The target is a cobalamin biosynthesis precorrin-8X methylmutase CobH/CbiC domain-containing protein from Alphaproteobacteria.

Target sequence: MQNYIKDPNKIYKKSFDIISSEVNLEAFDDYHQKLITRVIHSCGDTSVMDDLFISKYAISEGLKSIRSDCKILTDSEMVRAGIMKKNLPRNKVECFLNNKDVQRIASMYNTTRSAAAVNLWKNYIKNSIIIIGNAPTALFRLIEIIKENNFIPSLIIAMPLGFVGAVESKEELIDLHNSLNLNIITIRGRRGGSAMACAAMNAIGLIYNNE

Starting minibinder: SAINSSLAERLLRQAERIASADEIPERAWRRYVRLMKELARTLEPEARREVKMTLSQNAFYYRAYKKSGSRRSKRKYLRALARSFRALARKLRA

Backbone model:
């Protein structure tokens, strides 16, 4: 059996040192560096830095929203379960994927359960933090709702993954974010998932808790 | 302030250079990063924060520009950088 580091603080510091040696973070301020390193740590792959995109005010608007007791909306239960609620005592984290109306709505619009569930967000989107860690169709539906209703969330963490729709939905979000006044955090390409989405949100939660 | 207006004018000139450029060499990018960090030190706290946040956003645009395989994608990110400089200039004038 190999010897291994058992101290959580030493593990974290060693991981940060490796990331810092592999990625030039010189241009990034302290809050961006904290978020970037947590996302890279969650996947163990510094190459994700090439695809990561954080809009100018994403972190500051996320912090402002948390201070105003925002709701946090997730596309999957995996994302909801991965949020460190101890750092966010006044912010409810909700996932509507298993709501009883989702199947009816999915049938009505001839769409996926994930996209259908997003329709249930409409009354909560304003000033919310939205986290999509799985479904490209959830991201597409969110963009449609924003365009149709002018409901503007405070922050969108959009990291859907996969071969169908992930690239396209994230590129659409990036292309529209300035004109729609959206604050976004995303990862270009096919990569994403609940671990990286949670890492981004949990980094913001830690920043908030340490203020 | 007069200092913020002077910086705004320099940023508009930089935006024009980027909008007409085909490439941003890494040496030029590193010089830009150093210059912006040095200028930020001379600014009031709120203006300094705006510059630092802009620099972080521009670092993401530059990395996307470098990764781009096509001329069309590279130009997309060059235009994004130019827009970012113009947006910062407007913020500093206000």
């Amino acid at each position: 059996m190999q010897n291994y580091i058992k101290d959580p603080n030493k593990i974290y510091k060693k991981s940060f040192d490796i990331i810092s040696s592999e990625v030039n973070l010189e241009a990034f301020d302290d809050y961006h560096q904290k978020l970037i390193t947590r996302v890279i740590h969650s996947c163990g792959d510094t190459s994700v830095m090439d695809d990561l995109f954080i809009s100018k005010y994403a972190i500051s608007e996320g912090l402002k929203s948390i201070r105003s007791d925002c709701k946090i909306l997730t596309d999957s239960e995996m994302v909801r379960a991965g949020i460190m609620k101890k750092n966010l005592p006044r912010n409810k984290v909700e996932c509507f994927l298993n709501n009883k109306d989702v199947q009816r709505i999915a049938s009505m619009y001839n769409t996926t359960r994930s996209a259908a569930a997003v329709n249930l967000w409409k009354n909560y989107i304003k000033n919310s933090i939205i986290i999509i860690g799985n479904a490209p169709t959830a991201l597409f539906r969110l963009i449609e709702i924003i365009k149709e209703n002018n409901f503007i969330p405070s922050l969108i963490i959009a990291m859907p993954l996969g071969f169908v729709g992930a690239v396209e939905s994230k590129e659409e979000l990036i292309d529209l974010h300035n004109s729609l006044n959206l604050n976004i955090i995303t990862i270009r390409g096919r990569r994403g998932g609940s671990a990286m989405a949670c890492a981004a949100m949990n980094a913001i939660g830690l920043i908030y808790n340490n203020e | 302030s007069a200092i913020n207006s002077s910086l705004a004018e320099r940023l508009l000139r930089q935006a024009e250079r980027i909008a007409s450029a085909d490439e941003i060499p890494e040496r030029a990018w590193r010089r830009y990063v150093r210059l912006m960090k040095e200028l930020a030190r001379t600014l009031e706290p709120e203006a300094r924060r705006e510059v630092k946040m802009t620099l972080s956003q521009n670092a993401f645009y530059y990395r996307a520009y470098k990764k781009s395989g096509s001329r069309r994608s590279k130009r997309k990110y060059l235009r994004a950088l130019a827009r970012s400089f113009r947006a910062l200039a407007r913020k500093l004038r206000a």

All structures and binding effects described here were predicted by computation, not measured at the bench.

## Step 1: R63I

Predicted affinity rose with R63I, in helix 3 of the binder. Arg63 had rested against the target's Met49 and formed a salt bridge with Asp50. Isoleucine gave up the bridge but stayed in contact with both residues, which suggests that compact nonpolar packing suited this spot better than a long, flexible charged chain. Elsewhere, binder Arg34 paired with target Glu26 and binder Ser56 met target Phe28, while binder Leu55 left target Ala27. The mutation was carried forward.

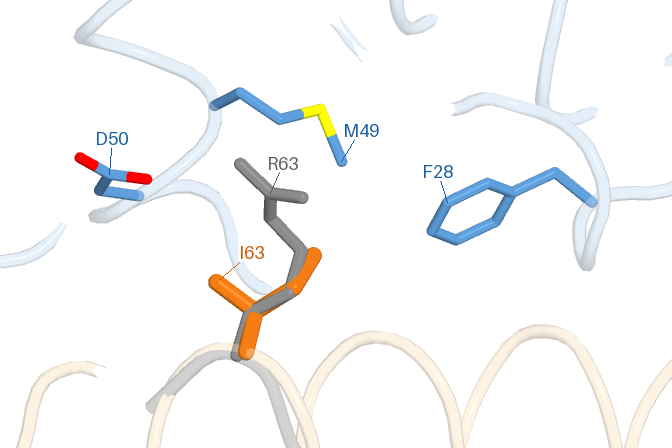
R63I, with the old side chain in gray, the new one in orange and target Phe28, Met49 and Asp50 in blue. The close-ups each come from a single predicted structure, whose polar contacts are dashed; the text follows the consensus of the predictions, so the two can differ.

## Step 2: F85Q

Adding F85Q, in helix 4, gave a design that ranked better than the running best. Neither phenylalanine nor glutamine had any lasting contact with the target. Binder Leu55 returned to target Ala27, and binder Val33 and Arg34 let go of target Glu26, but these shifts do not readily explain the gain. F85Q was kept alongside R63I.

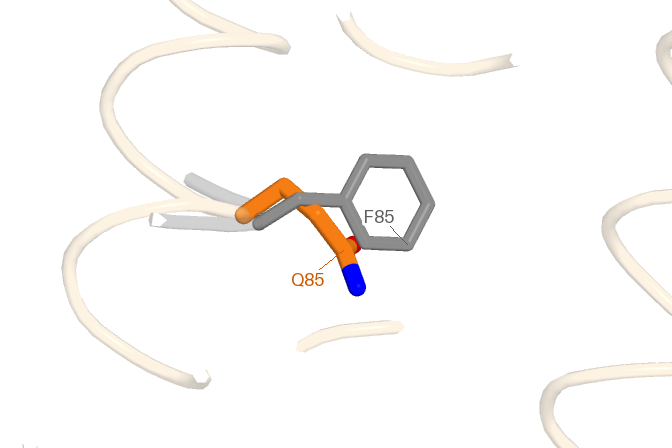
F85Q, with no target residue near enough to be drawn.

## Step 3: S56Y

S56Y, in helix 3, was predicted to destabilize the complex. The serine had fitted against the target's Phe28 and His32 while hydrogen bonding to the backbone of Asp29. Tyrosine spread over those residues and Ala27 but lost the hydrogen bond, and other contacts rearranged across the interface. Probably a short side chain placed its hydroxyl where a bulky ring could not. Ser56 stayed.

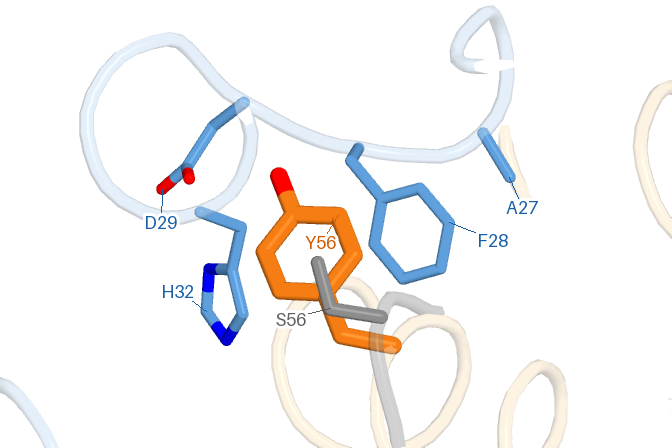
S56Y beside target Ala27, Phe28, Asp29 and His32.

## Step 4: F60L

With F60L, a turn further along helix 3, predicted affinity rose. Phe60 had occupied a hydrophobic patch formed by the target's Phe28, Ile36, Leu52, Phe53 and Ile54. Leucine reached only Phe28, Phe53 and Ile54. Meanwhile, binder Ser56 gained a further hydrogen bond to target Asp29, and binder Ile63 drew away from target Asp50. The smaller hydrophobic residue may have let the helix seat more comfortably despite its shorter reach. F60L joined R63I and F85Q in the running best.

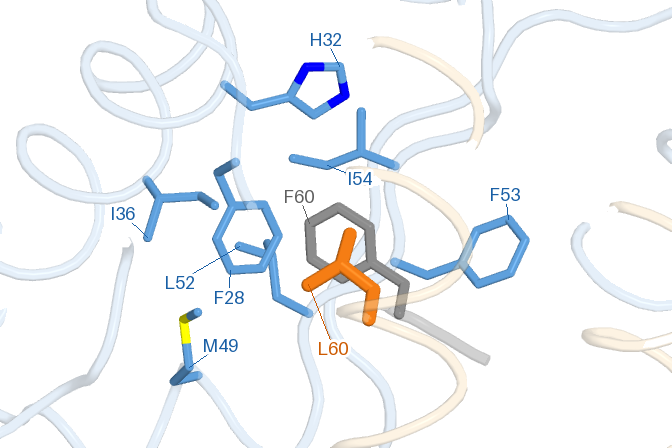
F60L among target Phe28, His32, Ile36, Met49, Leu52, Phe53 and Ile54.

## Step 5: V33R

The helix 2 mutation V33R ranked worse. Arginine lay against the target's Ala27, just as valine had, and found no partner for its charge. Binder Ile63 also lost a contact with target Phe28 that it made in the running best. Either the unpaired charge or that lost packing could account for the decline, and valine was retained.

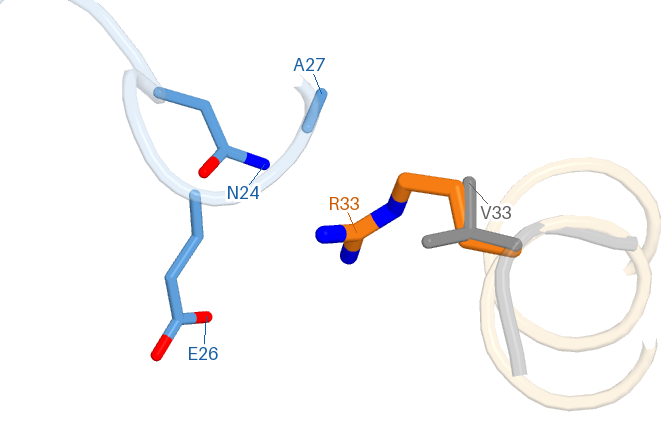
V33R near target Asn24, Glu26 and Ala27.

## Step 6: Q57E

Q57E, in helix 3, left predicted affinity essentially unchanged. Gln57 had leaned on the target's Lys56. Glutamate kept that contact, added Ser55 and hydrogen bonded to the backbone of Lys56, without forming a salt bridge. The cost of taking a carboxylate partly out of water may have cancelled the new bond. The mutation was not kept.

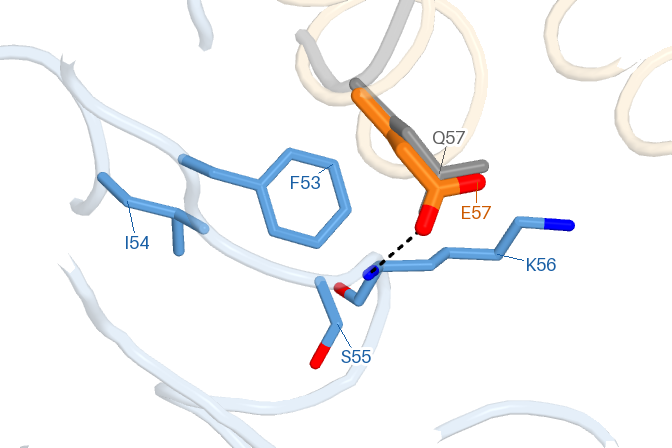
Q57E alongside target Phe53, Ile54, Ser55 and Lys56.

## Step 7: E50R

Predicted affinity fell when E50R reversed a charge in helix 3. Glu50 had formed a salt bridge with the target's Lys56, and had both packed against and hydrogen bonded to its Tyr57. Arginine only grazed them, and binder Lys91 lost its own hydrogen bond to that tyrosine. The likely reason is that a positive side chain beside a lysine undid a polar network built around the carboxylate. Glu50 was retained.

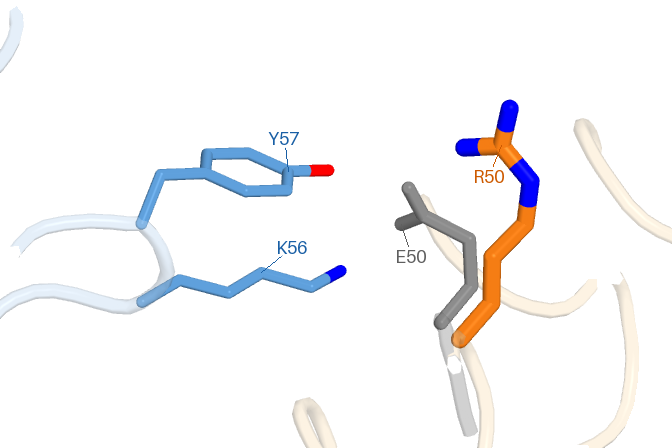
E50R with target Lys56 and Tyr57.

## Step 8: A59F

A59F, in helix 3, ranked worse than the running best. Alanine had sat against the target's Phe28, and phenylalanine extended the contact to Asn24 and Ala27. Binder Ile63, however, shifted from target Phe28 to Asp50. The ring may have crowded a place where a methyl group already fitted, disturbing the packing a turn away. Ala59 stayed.

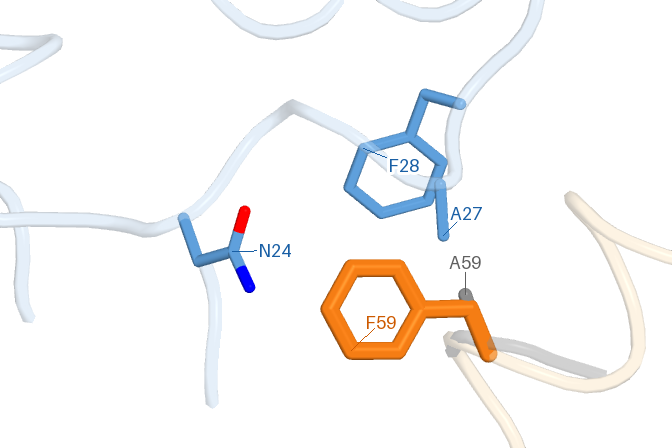
A59F next to target Asn24, Ala27 and Phe28.

## Step 9: K76G

Removing a helix 4 side chain with K76G made no appreciable difference to the ranking. Lys76 had formed salt bridges with the target's Glu171 and Asp175, whereas glycine made no persistent contact. Such ion pairs often contribute little when water can solvate the separate charges, which may have been the case here. The running best kept its lysine.

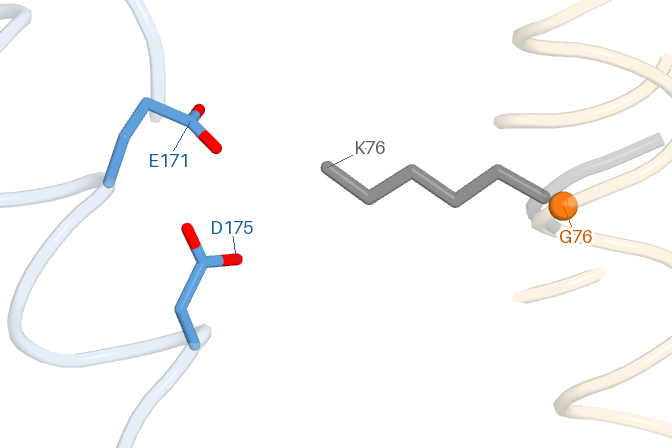
K76G with target Glu171 and Asp175.

## Step 10: K52Y

K52Y, in helix 3, was predicted neither to stabilize nor to destabilize the complex. Lysine had only brushed the target's Asp29, and tyrosine did the same. The position seemed too peripheral for an aromatic ring to find a surface to cover, and the mutation was set aside.

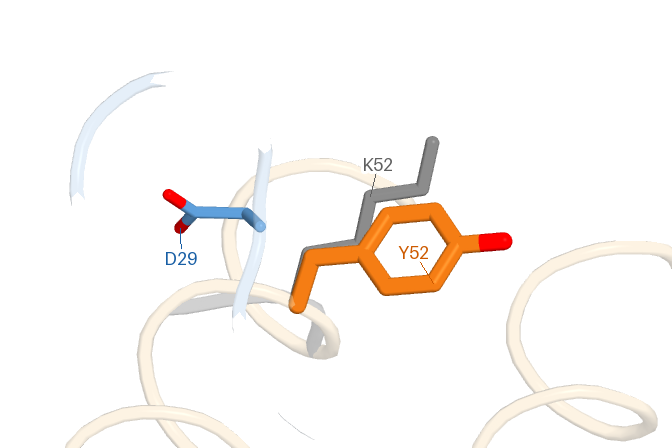
K52Y near target Asp29.

## Step 11: Y77A

The design carrying Y77A, in helix 4, ranked about level with the running best. Tyr77 had lain against the target's Arg188 and hydrogen bonded to it, and alanine was too short to do either. Favorable as that pairing looked, it apparently added little. The mutation was not carried forward.

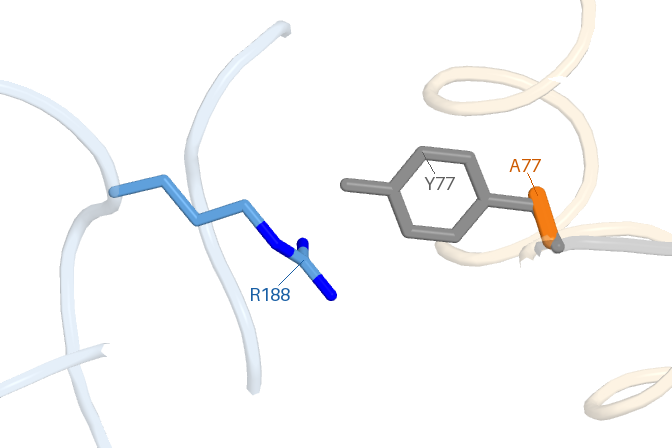
Y77A with target Arg188.

## Step 12: K52Q

Predicted affinity held steady with K52Q, in helix 3. Glutamine made the same glancing contact with the target's Asp29 as lysine had. Together with the tyrosine result, this suggested that the positive charge gained little from the nearby aspartate. Lys52 remained.

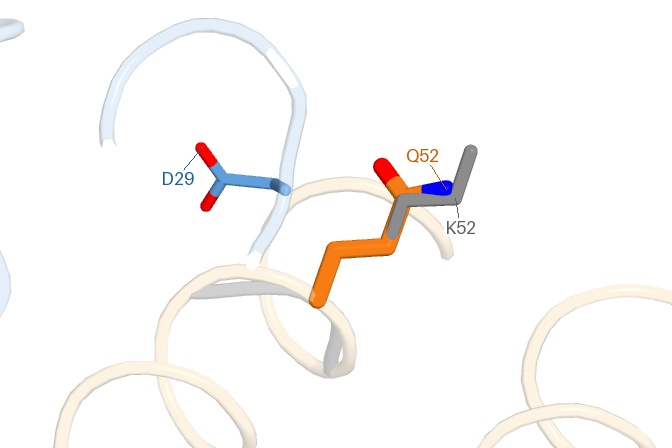
K52Q near target Asp29.

## Step 13: K67V

K67V, toward the end of helix 3, ranked about the same. In the running best, Lys67 touched the target's Asp50 but no longer made the salt bridge to Asp51 seen in the starting design. Valine preserved the Asp50 contact, so there was probably little to lose by removing the charge. It was not adopted.

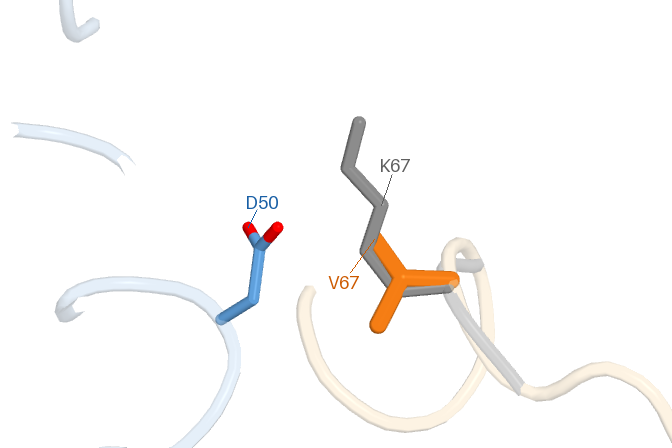
K67V beside target Asp50.

## Step 14: Y77N

Y77N, in helix 4, had little effect on the predicted stability of the complex. Asparagine can form hydrogen bonds, but it scarcely reached the target's Arg188 and reproduced neither the bond nor the packing of tyrosine. As with alanine, the loss seemed to be tolerated. Tyr77 stayed.

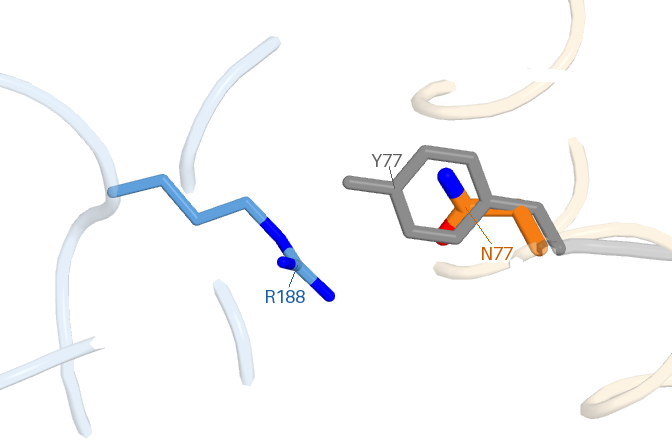
Y77N with target Arg188.

## Step 15: Q57Y

The ranking hardly moved with Q57Y, in helix 3. Where glutamine had contacted only the target's Lys56, the new ring also covered Phe53 and Ser55 and hydrogen bonded to His177. Binder Ile63 regained target Asp50, while binder Tyr77 lost its hydrogen bond to target Arg188. As with glutamate here, a broader footprint brought no predicted benefit, and Gln57 was retained.

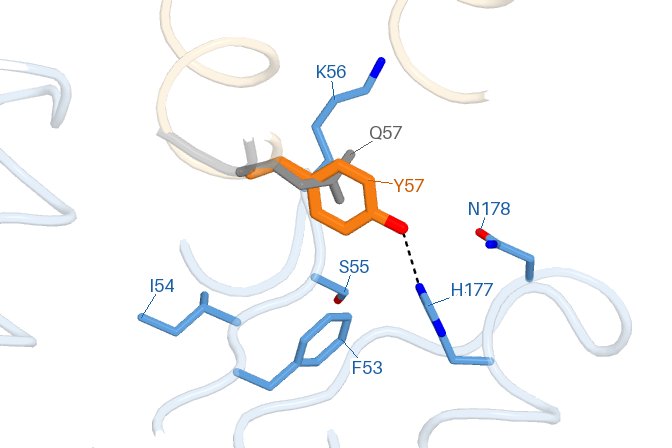
Q57Y among target Phe53, Ile54, Ser55, Lys56, His177 and Asn178.

## Step 16: K91R

K91R, near the end of helix 4, left predicted affinity about where it was. Lys91 had hydrogen bonded to the target's Tyr57, whereas arginine kept the charge but only skimmed that residue. This bond therefore looked dispensable, which points to the glutamate's own contacts as the more important loss in E50R. The mutation was dropped.

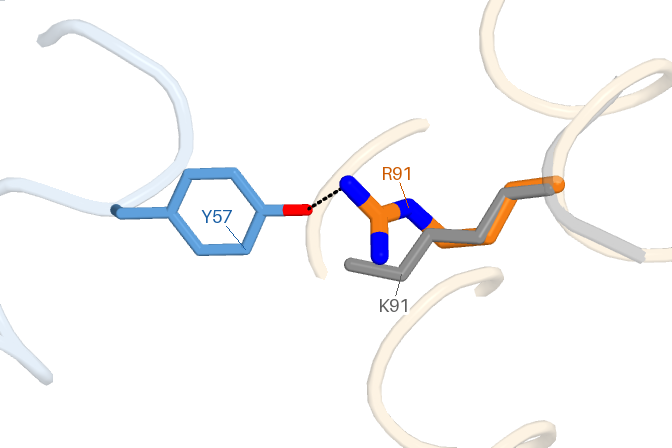
K91R near target Tyr57.

## Step 17: Y77D

With Y77D, in helix 4, the design ranked on a par with the running best. An aspartate could in principle pair with the target's Arg188, but this one made no sustained contact in place of the tyrosine's, perhaps because it was too short. Alanine, asparagine and aspartate thus all suggested a permissive position. Tyrosine remained.

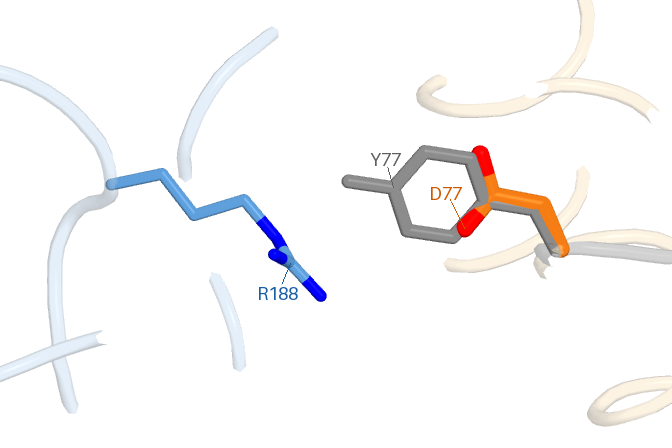
Y77D with target Arg188.

## Step 18: A64I

A64I, in helix 3, produced no clear change in predicted affinity. Alanine had been at the limit of contact with the target's Asp50 and Arg188, and isoleucine reached far enough to pack against the arginine. Binder Tyr77 in turn left Arg188 for target Phe53, so one contact seems to have been traded for another. The mutation was not kept.

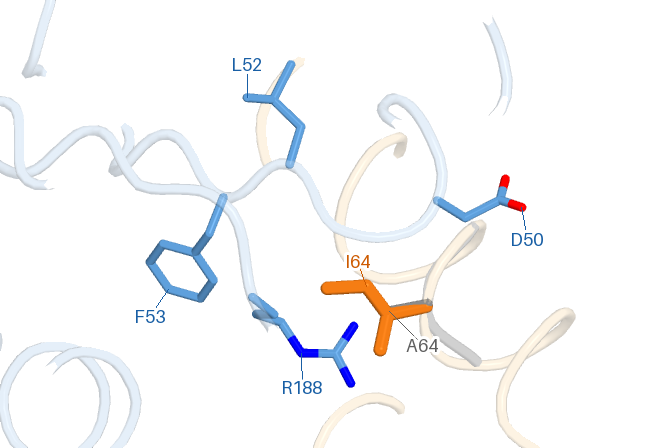
A64I among target Asp50, Leu52, Phe53 and Arg188.

## The best design

The best design overall was the one from step 4, combining R63I, F85Q and F60L. It ranked far better than the start, and its interface was predicted with confidence.

Final sequence: SAINSSLAERLLRQAERIASADEIPERAWRRYVRLMKELARTLEPEARREVKMTLSQNALYYIAYKKSGSRRSKRKYLRALARSQRALARKLRA

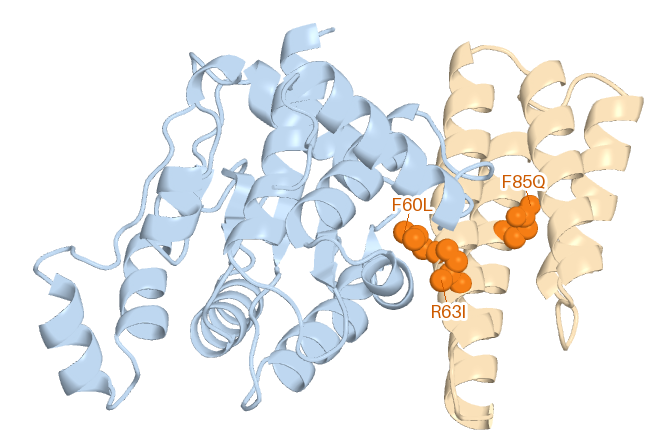
The whole final complex, with the target in pale blue, the binder in pale orange and the side chains that differ from the start as orange spheres.

## What this target wants from a binder

The predictions favor an interface carried by binder helix 3, with modestly sized nonpolar side chains around the target's Phe28. Leucine was preferred to phenylalanine at position 60, which also meets target Phe53 and Ile54, and isoleucine to arginine at 63, beside target Met49. Alanine was preferred to phenylalanine at 59. On helix 2, valine at 33 suited target Ala27 better than arginine did.

On either side of this packing, the predictions favor specific polar partners: a small hydrogen bonding residue, serine, at binder position 56 for target Asp29, and glutamate at 50 for target Lys56 and Tyr57. Glutamine was also preferred to phenylalanine at binder position 85, for reasons the contacts did not reveal.

Binder positions 52, 57, 64, 67, 76, 77 and 91 tolerated the single mutations tried, even when contacts were gained or lost. The changes to avoid are bulky rings at 56 and 59 and arginine at 33 or 50. Throughout, predicted affinity appeared to depend more on how well a side chain fitted than on how much of the target it touched.